Researcher: How does a binder cover exposed hydrocarbon while satisfying the charged groups around it? That is the problem at this site on the phosphocarrier protein HPr from Clostridia.

The target sequence: MQQIKVKIKFKEGLHARPAVQLIKLTKGFLSAITLEKDEKIVSAGSIMAILGACIVYGDEIIVRAEGADEEKAIQELEKYFS

The starting 76-residue minibinder: SARERREYVEALQESLRERAGEFSRAQLRRILRELEGALGEGDDRAFFARIVEIFERHGLTEALPSINAARAYLAQ

This is the structural model for those sequences.
């Protein structure tokens, strides 16, 4: 399992376009991707879960990848959130 | 844009299918069909208003704050 802590720099938050882009990115990984805000953990492969987490501009979240390509997935996710 | 609206609906539909056990088959089919119908609105403001209406009618309240944020952002 690999993880990083990121700060959300999308002014619109993880809603609409960034949320769809994250879904598309996670479909390219073999690893299961999760987002944690405070104590709430949601799958990054489900837009309904992402929207329910209400992740907004400036939030700090933990991104976790667990699977065969977890190191590559975390590297790509770090770039996406930077 | 029309492509971005289509992508959003497809993501919503996929996510709801993964949660199919939370709905009757008839209810899920109705929700998926109504979401497809929202693509007929032709602009982002009407589109997101339609999505909110669908979610409210079917009790999908957990995502409403985020969808309403998308409405507000795209209205700028």
């Amino acid at each position: 399992m690999q993880q990083i802590k990121v700060k959300i720099k999308f002014k619109e938050g993880l809603h609409a376009r960034p949320a769809v882009q994250l879904i598309k990115l996670t479909k390219g990984f073999l690893s299961a991707i999760t987002l944690e805000k405070d104590e709430k953990i949601v799958s990054a492969g489900s837009i309904m879960a992402i929207l329910g987490a209400c992740i907004v501009y400036g939030d700090e979240i933990i991104v976790r990848a667990e699977g065969a390509d977890e190191e590559k997935a975390i590297q790509e996710l770090e770039k996406y959130f930077s | 844009s029309a492509r971005e609206r289509r992508e959003y609906v497809e993501a919503l539909q996929e996510s709801l299918r993964e949660r199919a056990g939370e709905f009757s088959r008839a209810q899920l089919r109705r929700i998926l069909r109504e979401l497809e119908g929202a693509l007929g609105e032709g602009d982002d403001r009407a589109f997101f208003a339609r999505i909110v209406e669908i979610f409210e009618r079917h009790g999908l309240t957990e995502a409403l704050p985020s969808i309403n944020a998308a409405r507000a952002y795209l209205a700028q």

Modeller: Target Ile47, Met48 and Leu51 form a greasy patch, with Arg17, Lys24 and Lys27 nearby, and binder helices 1, 3 and 4 face this surface. The structures are computed, so every binding effect is a prediction, not a measurement.

Researcher: What do Y8L and S15F do in the first round?

Modeller: In helix 1, Tyr8 rests on target Ala16, Val20 and Ile47, while Ser15 hydrogen-bonds to target Ser46 and the Met48 backbone. Predicted affinity decreases sharply. No reliable placement emerges, perhaps partly because phenylalanine cannot make those hydrogen bonds.

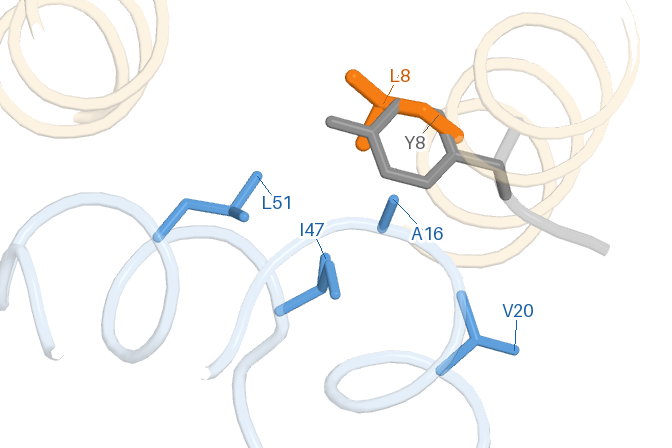
Y8L near target Ala16, Val20 and Ile47, with the old side chain gray, the new one orange and target residues blue. Only one of the repeated predictions is pictured each time, with dashes for its possible hydrogen bonds; a bond that most other predictions lack is treated as absent in the text.

Researcher: And A63D with Y73R, in helix 4?

Modeller: Ala63 touches target Met48 and Leu51; Tyr73 touches target Glu12. The pair is predicted to destabilize the complex greatly, leaving its geometry uncertain. Burying aspartate against hydrophobic residues is a plausible cost.

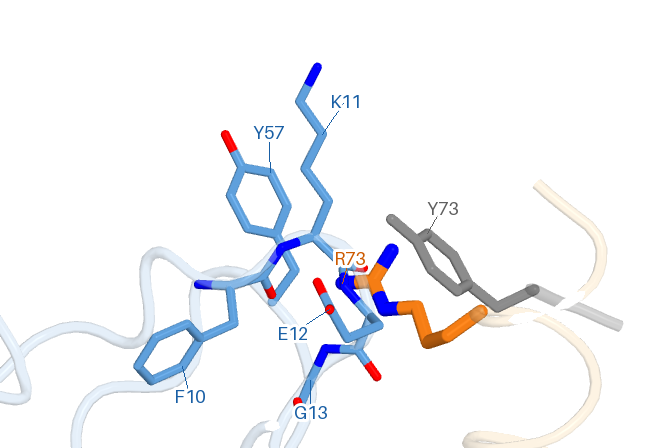
Y73R, overlaid on the earlier pose, near target Lys11 and Glu12.

Researcher: What about E4R and E62D?

Modeller: Glu4 in helix 1 forms a salt bridge with target Arg17; Glu62 in helix 4 grazes target Met48, Leu51 and Gly52. This variant is far less likely to bind, by the model. It finds no settled position, possibly because the two arginines repel.

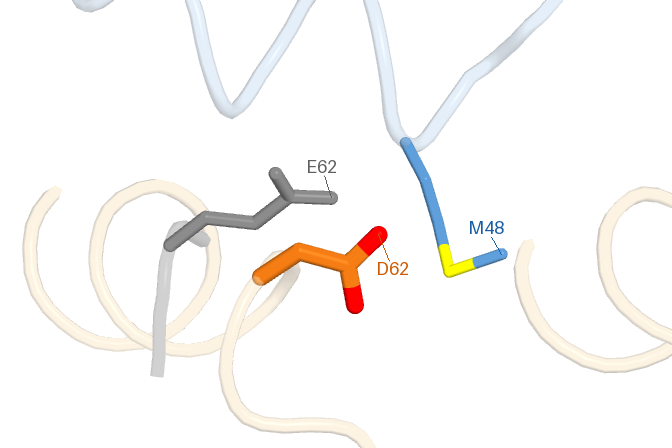
E62D beside target Met48.

Researcher: L12Y with F55G?

Modeller: Leu12 in helix 1 meets target Ile47, and Phe55 in helix 3 meets target Met48. These substitutions are predicted to impair binding severely, with no dependable docking. Glycine removes a ring and may loosen its helix, while tyrosine may crowd the interface.

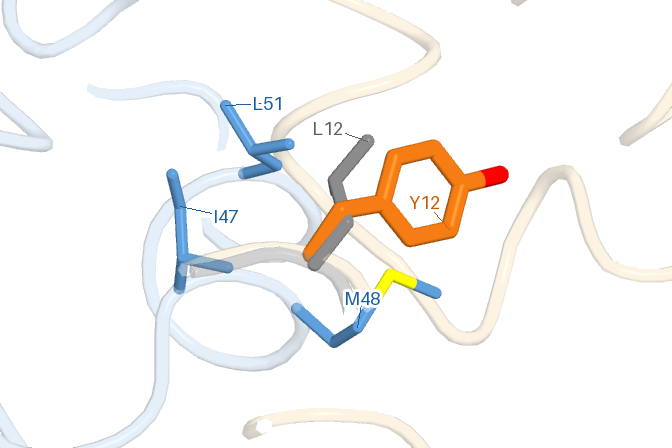
L12Y, overlaid on the earlier pose, near target Ile47, Met48 and Leu51.

Researcher: How do A11I and E62H fare?

Modeller: Ala11 in helix 1 lies against target Ile47, while binder Glu62 makes only glancing contact. Predicted affinity decreases steeply, and the arrangement is unresolved. Isoleucine branches close to the backbone and may fit poorly here, but histidine could also be responsible.

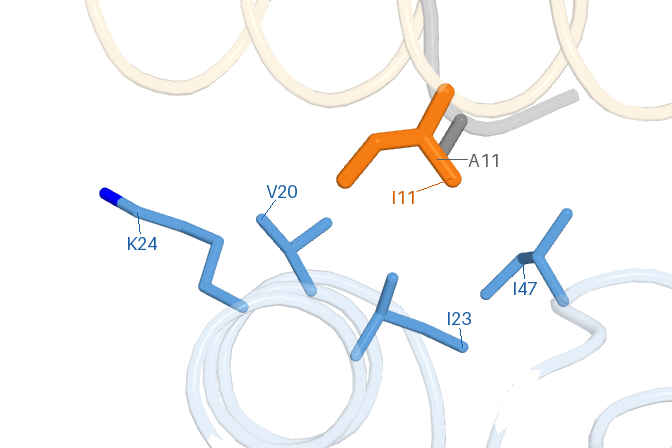
A11I among target Val20, Ile23, Lys24 and Ile47.

Researcher: And Y8F with S66R?

Modeller: Tyr8 covers target Ala16, Val20 and Ile47. Ser66 in helix 4 hydrogen-bonds to target His15 and the Leu51 backbone. The variant is predicted to bind far more weakly, without a clear orientation. Arginine may be too long for serine's space, though losing the tyrosine hydroxyl could matter too.

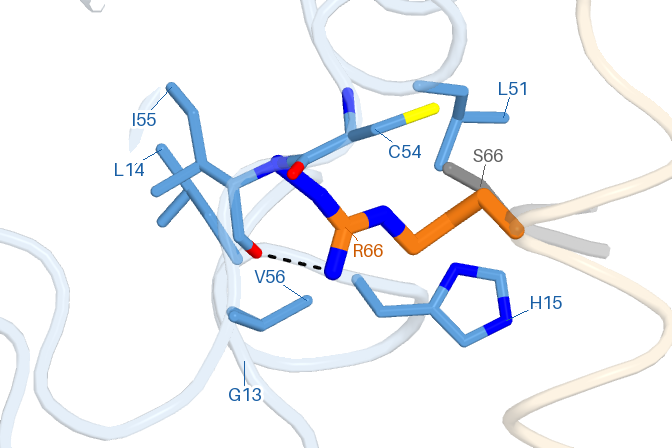
S66R near target His15, Leu51 and Cys54.

Researcher: What of F48D and F55W, in helix 3?

Modeller: Binder Phe48 brushes target Ala16, and Phe55 leans on target Met48. The changes are predicted to destabilize the complex severely. No trustworthy structure results; aspartate might disturb the binder's own packing, or tryptophan might overfill its space.

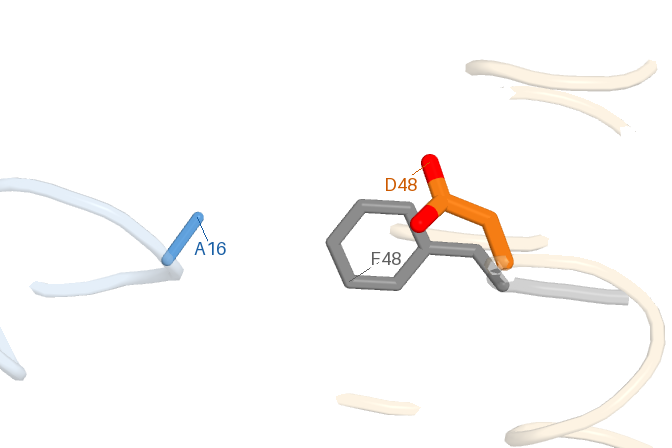
F48D, overlaid on the earlier pose, near target Ala16.

Researcher: L16Y and A63L?

Modeller: Binder Leu16, in helix 1, and Ala63 both contact target Met48. By the model, binding is much less likely, and no convincing fit appears. Two larger side chains may leave that methionine too little room.

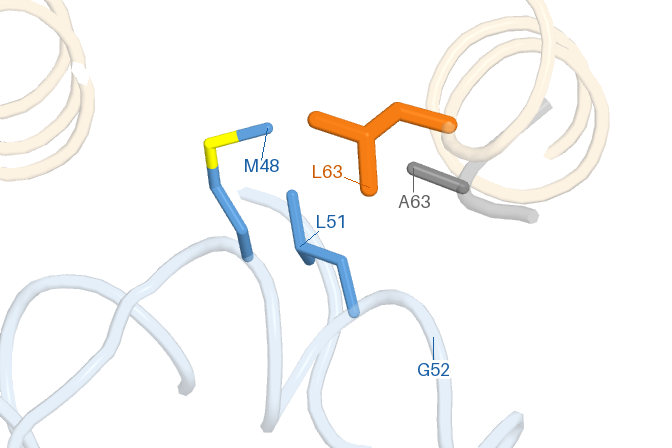
A63L near target Met48, Leu51 and Gly52.

Researcher: What happens with E14D and E62R?

Modeller: Glu14 in helix 1 forms a salt bridge with target Lys27; Glu62 skims the patch. Predicted affinity decreases. Asp14 scarcely reaches the lysine, probably because it is shorter, and Arg62 makes only faint contacts. Binder Leu12 and Ala63 also lose their packing on target Ile47 and Met48, respectively.

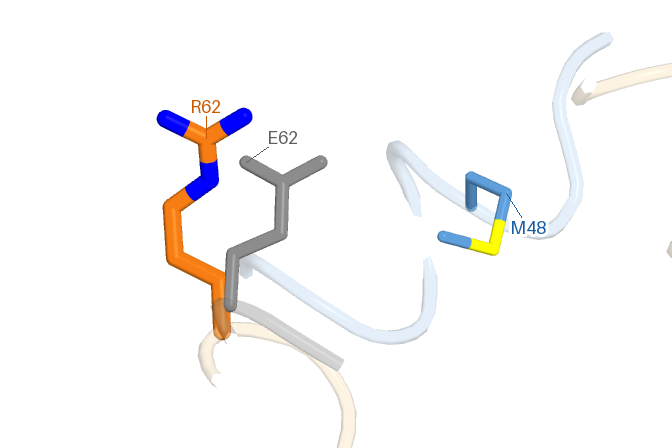
E62R beside target Met48.

Researcher: And L12K with E18K, in helix 1?

Modeller: Leu12 sits on target Ile47, while Glu18 just reaches target Ser46. The pair is predicted to impair binding greatly, leaving no credible placement. Lysine's charge probably suits the greasy patch poorly.

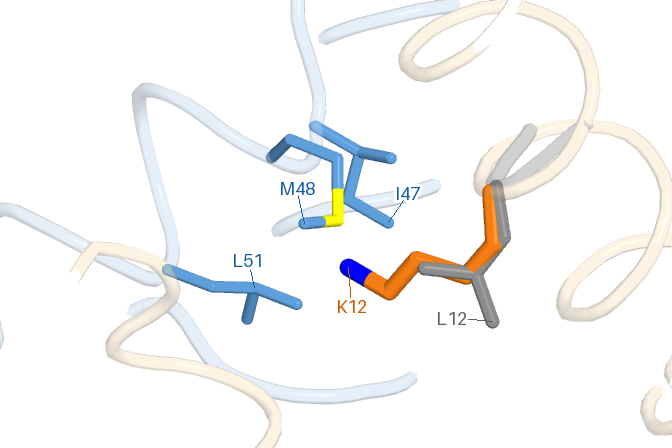
L12K, overlaid on the earlier pose, near target Ile47, Met48 and Leu51.

Researcher: What about I54V and A70Y?

Modeller: Ile54 in helix 3 has no consistent target contact, and Ala70 in helix 4 grazes target Ala16. Predicted affinity increases greatly over the starting design, and both substitutions enter the running best.

Tyr70 lies against target Glu12, His15 and Ala16. Binder Tyr73 gains target Lys11, while binder Ser66 gains target Cys54 but loses its His15 packing and Leu51 hydrogen bond. The new ring plausibly covers unused surface. Val54 still lacks steady contact, but an indirect contribution cannot be excluded.

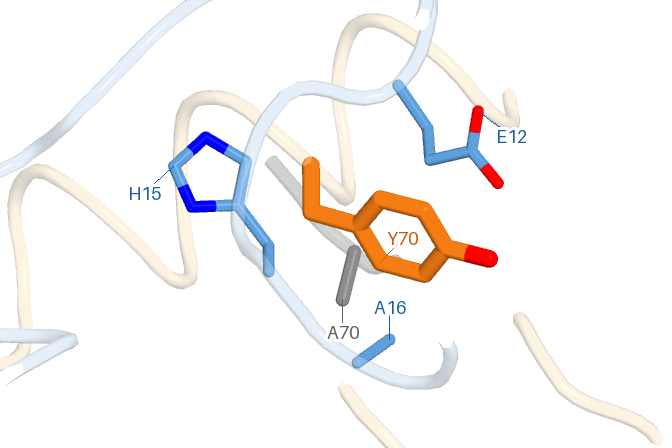
A70Y near target Glu12, His15 and Ala16.

Researcher: On that background, what do A11Q and P65Y do?

Modeller: Ala11 contacts target Ile47; Pro65 in helix 4 brushes target Cys54. The variant is predicted to bind much more weakly. Gln11 adds target Ile23 and Tyr65 settles on Cys54, but binder Ser66 loses that cysteine and its hydrogen bond to target His15, while regaining the Leu51 backbone. That rearrangement, or a polar amide among hydrocarbons, may outweigh the added packing.

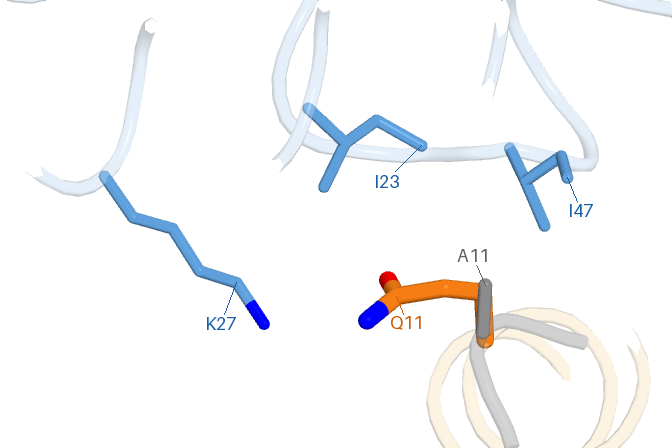
A11Q near target Ile23, Lys27 and Ile47.

Researcher: L16V with Y73I?

Modeller: Leu16 touches target Met48, and Tyr73 lies along target Lys11 and Glu12. This round is predicted to impair binding. Both replacements hardly reach those partners, and binder Phe55 loses Met48. Binder Leu60 picks up that methionine and Ser15 hydrogen-bonds to the target Ile47 backbone, apparently too little to offset the shortened side chains.

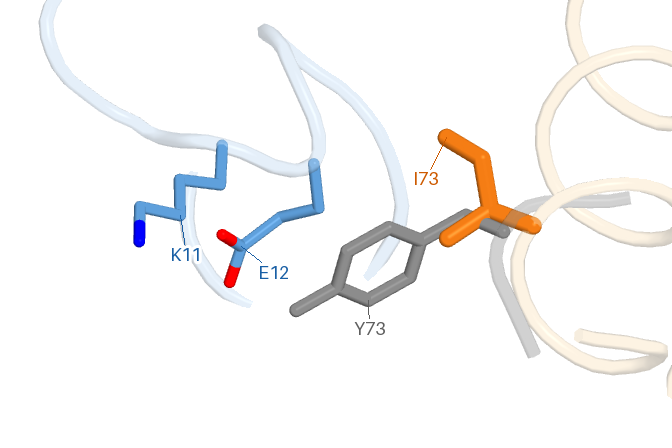
Y73I beside target Lys11 and Glu12.

Researcher: How do A11L and A69K fare?

Modeller: Ala11 rests on target Ile47, and Ala69 in helix 4 now only skims target His15. This variant is predicted to bind more tightly and becomes the running best.

Leu11 spans target Val20, Ile23 and Ile47, while Lys69 lies against target Cys54 and Val56. Binder Ser15 gains a hydrogen bond to the Ile47 backbone, though binder Phe48 eases off target Ala16. Leucine and lysine's hydrocarbon stem probably extend the nonpolar coverage, but their shares cannot be separated.

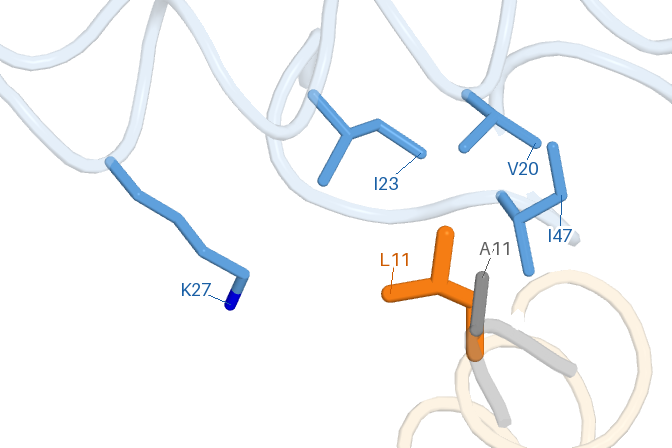
A11L among target Val20, Ile23, Lys27 and Ile47.

Researcher: And L12Y with F48Y?

Modeller: Leu12 now contacts target Ile47 and Met48; binder Phe48 grazes target Ala16. Predicted affinity decreases sharply. Tyr12 adds target Leu51 and Tyr48 stays marginal, but binder Ser15 loses its Ile47 hydrogen bond and Lys69 loses target Val56. Extra bulk may push neighbouring contacts apart.

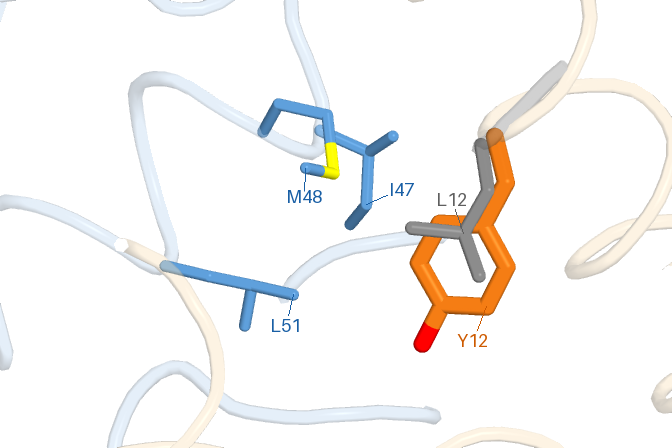
L12Y near target Ile47, Met48 and Leu51.

Researcher: What of Y8N and A63L?

Modeller: Tyr8 covers target Ala16 and Ile47; Ala63 abuts target Met48 and Leu51. The pair is predicted to destabilize the complex greatly, with no well-defined arrangement. Lost ring packing and crowding by leucine are both plausible causes.

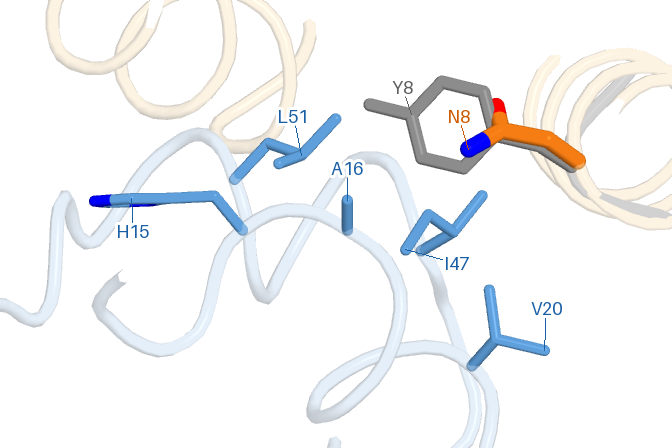
Y8N, overlaid on the earlier pose, near target Ala16, Val20 and Ile47.

Researcher: Y8I with L12S?

Modeller: Both original residues press on target Ile47. The design is predicted to bind far more weakly. Ile8 keeps only target Ala16, and Ser12 scarcely meets the patch, suggesting lost hydrophobic coverage. Binder Glu4 and Glu7 gain packing on target Arg17 and Val20, but binder Arg3 approaches the like-charged target Lys24.

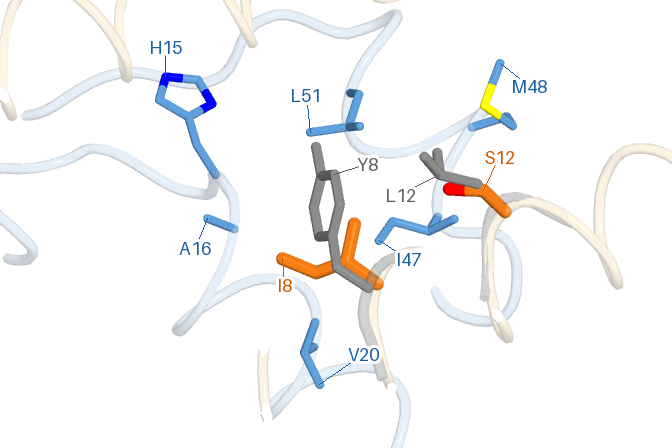
Y8I and L12S near target Ala16, Ile47 and Met48.

Researcher: And F48V with A63M?

Modeller: Binder Phe48 lightly touches target Ala16, and Ala63 fits against target Met48 and Leu51. By the model, this variant is much less likely to bind, and its placement is uncertain. Methionine may be too large, or valine may underfill the binder's core.

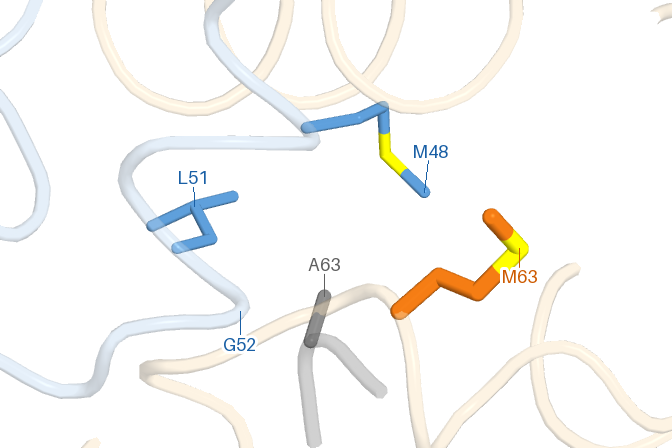
A63M, overlaid on the earlier pose, near target Met48, Leu51 and Gly52.

Researcher: Which design is best overall?

Modeller: The one carrying A11L, I54V, A69K and A70Y, which has a confidently modelled interface and is predicted to bind far more tightly than the start.

Its sequence: SARERREYVELLQESLRERAGEFSRAQLRRILRELEGALGEGDDRAFFARIVEVFERHGLTEALPSINKYRAYLAQ

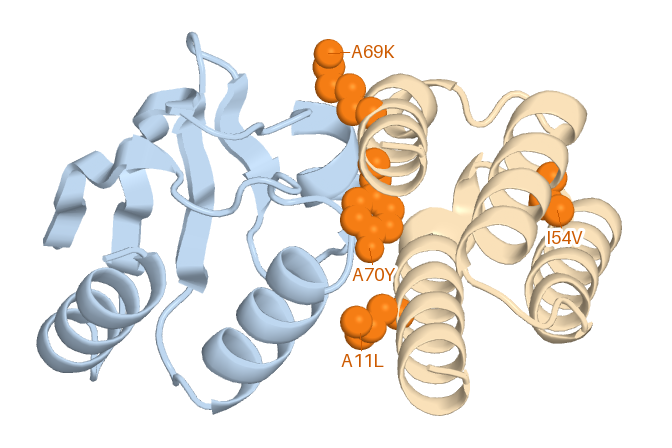
The final complex, with the target pale blue, the binder pale orange and side chains that differ from the start as orange spheres.

Researcher: So what does this target want from a binder?

Modeller: The predictions favor hydrophobic coverage of target Ile47, Met48 and Leu51, supplied by binder Tyr8, Leu11, Leu12, Phe55 and a small Ala63. Compact binder serines at 15 and 66 provide hydrogen bonds, while Glu4, Glu7 and Glu14 pair with target Arg17, Lys24 and Lys27. Along helix 4, the favored design reaches the target's loops with a long Lys69 and aromatic Tyr70 and Tyr73.

Because substitutions come in pairs, single-position rules remain inferences. Still, the predictions argue against bulk at binder positions 15, 63 and 66, charge facing the greasy patch, replacing Tyr8, Leu12, Phe48 or Phe55, and shortening or reversing the salt-bridging acids.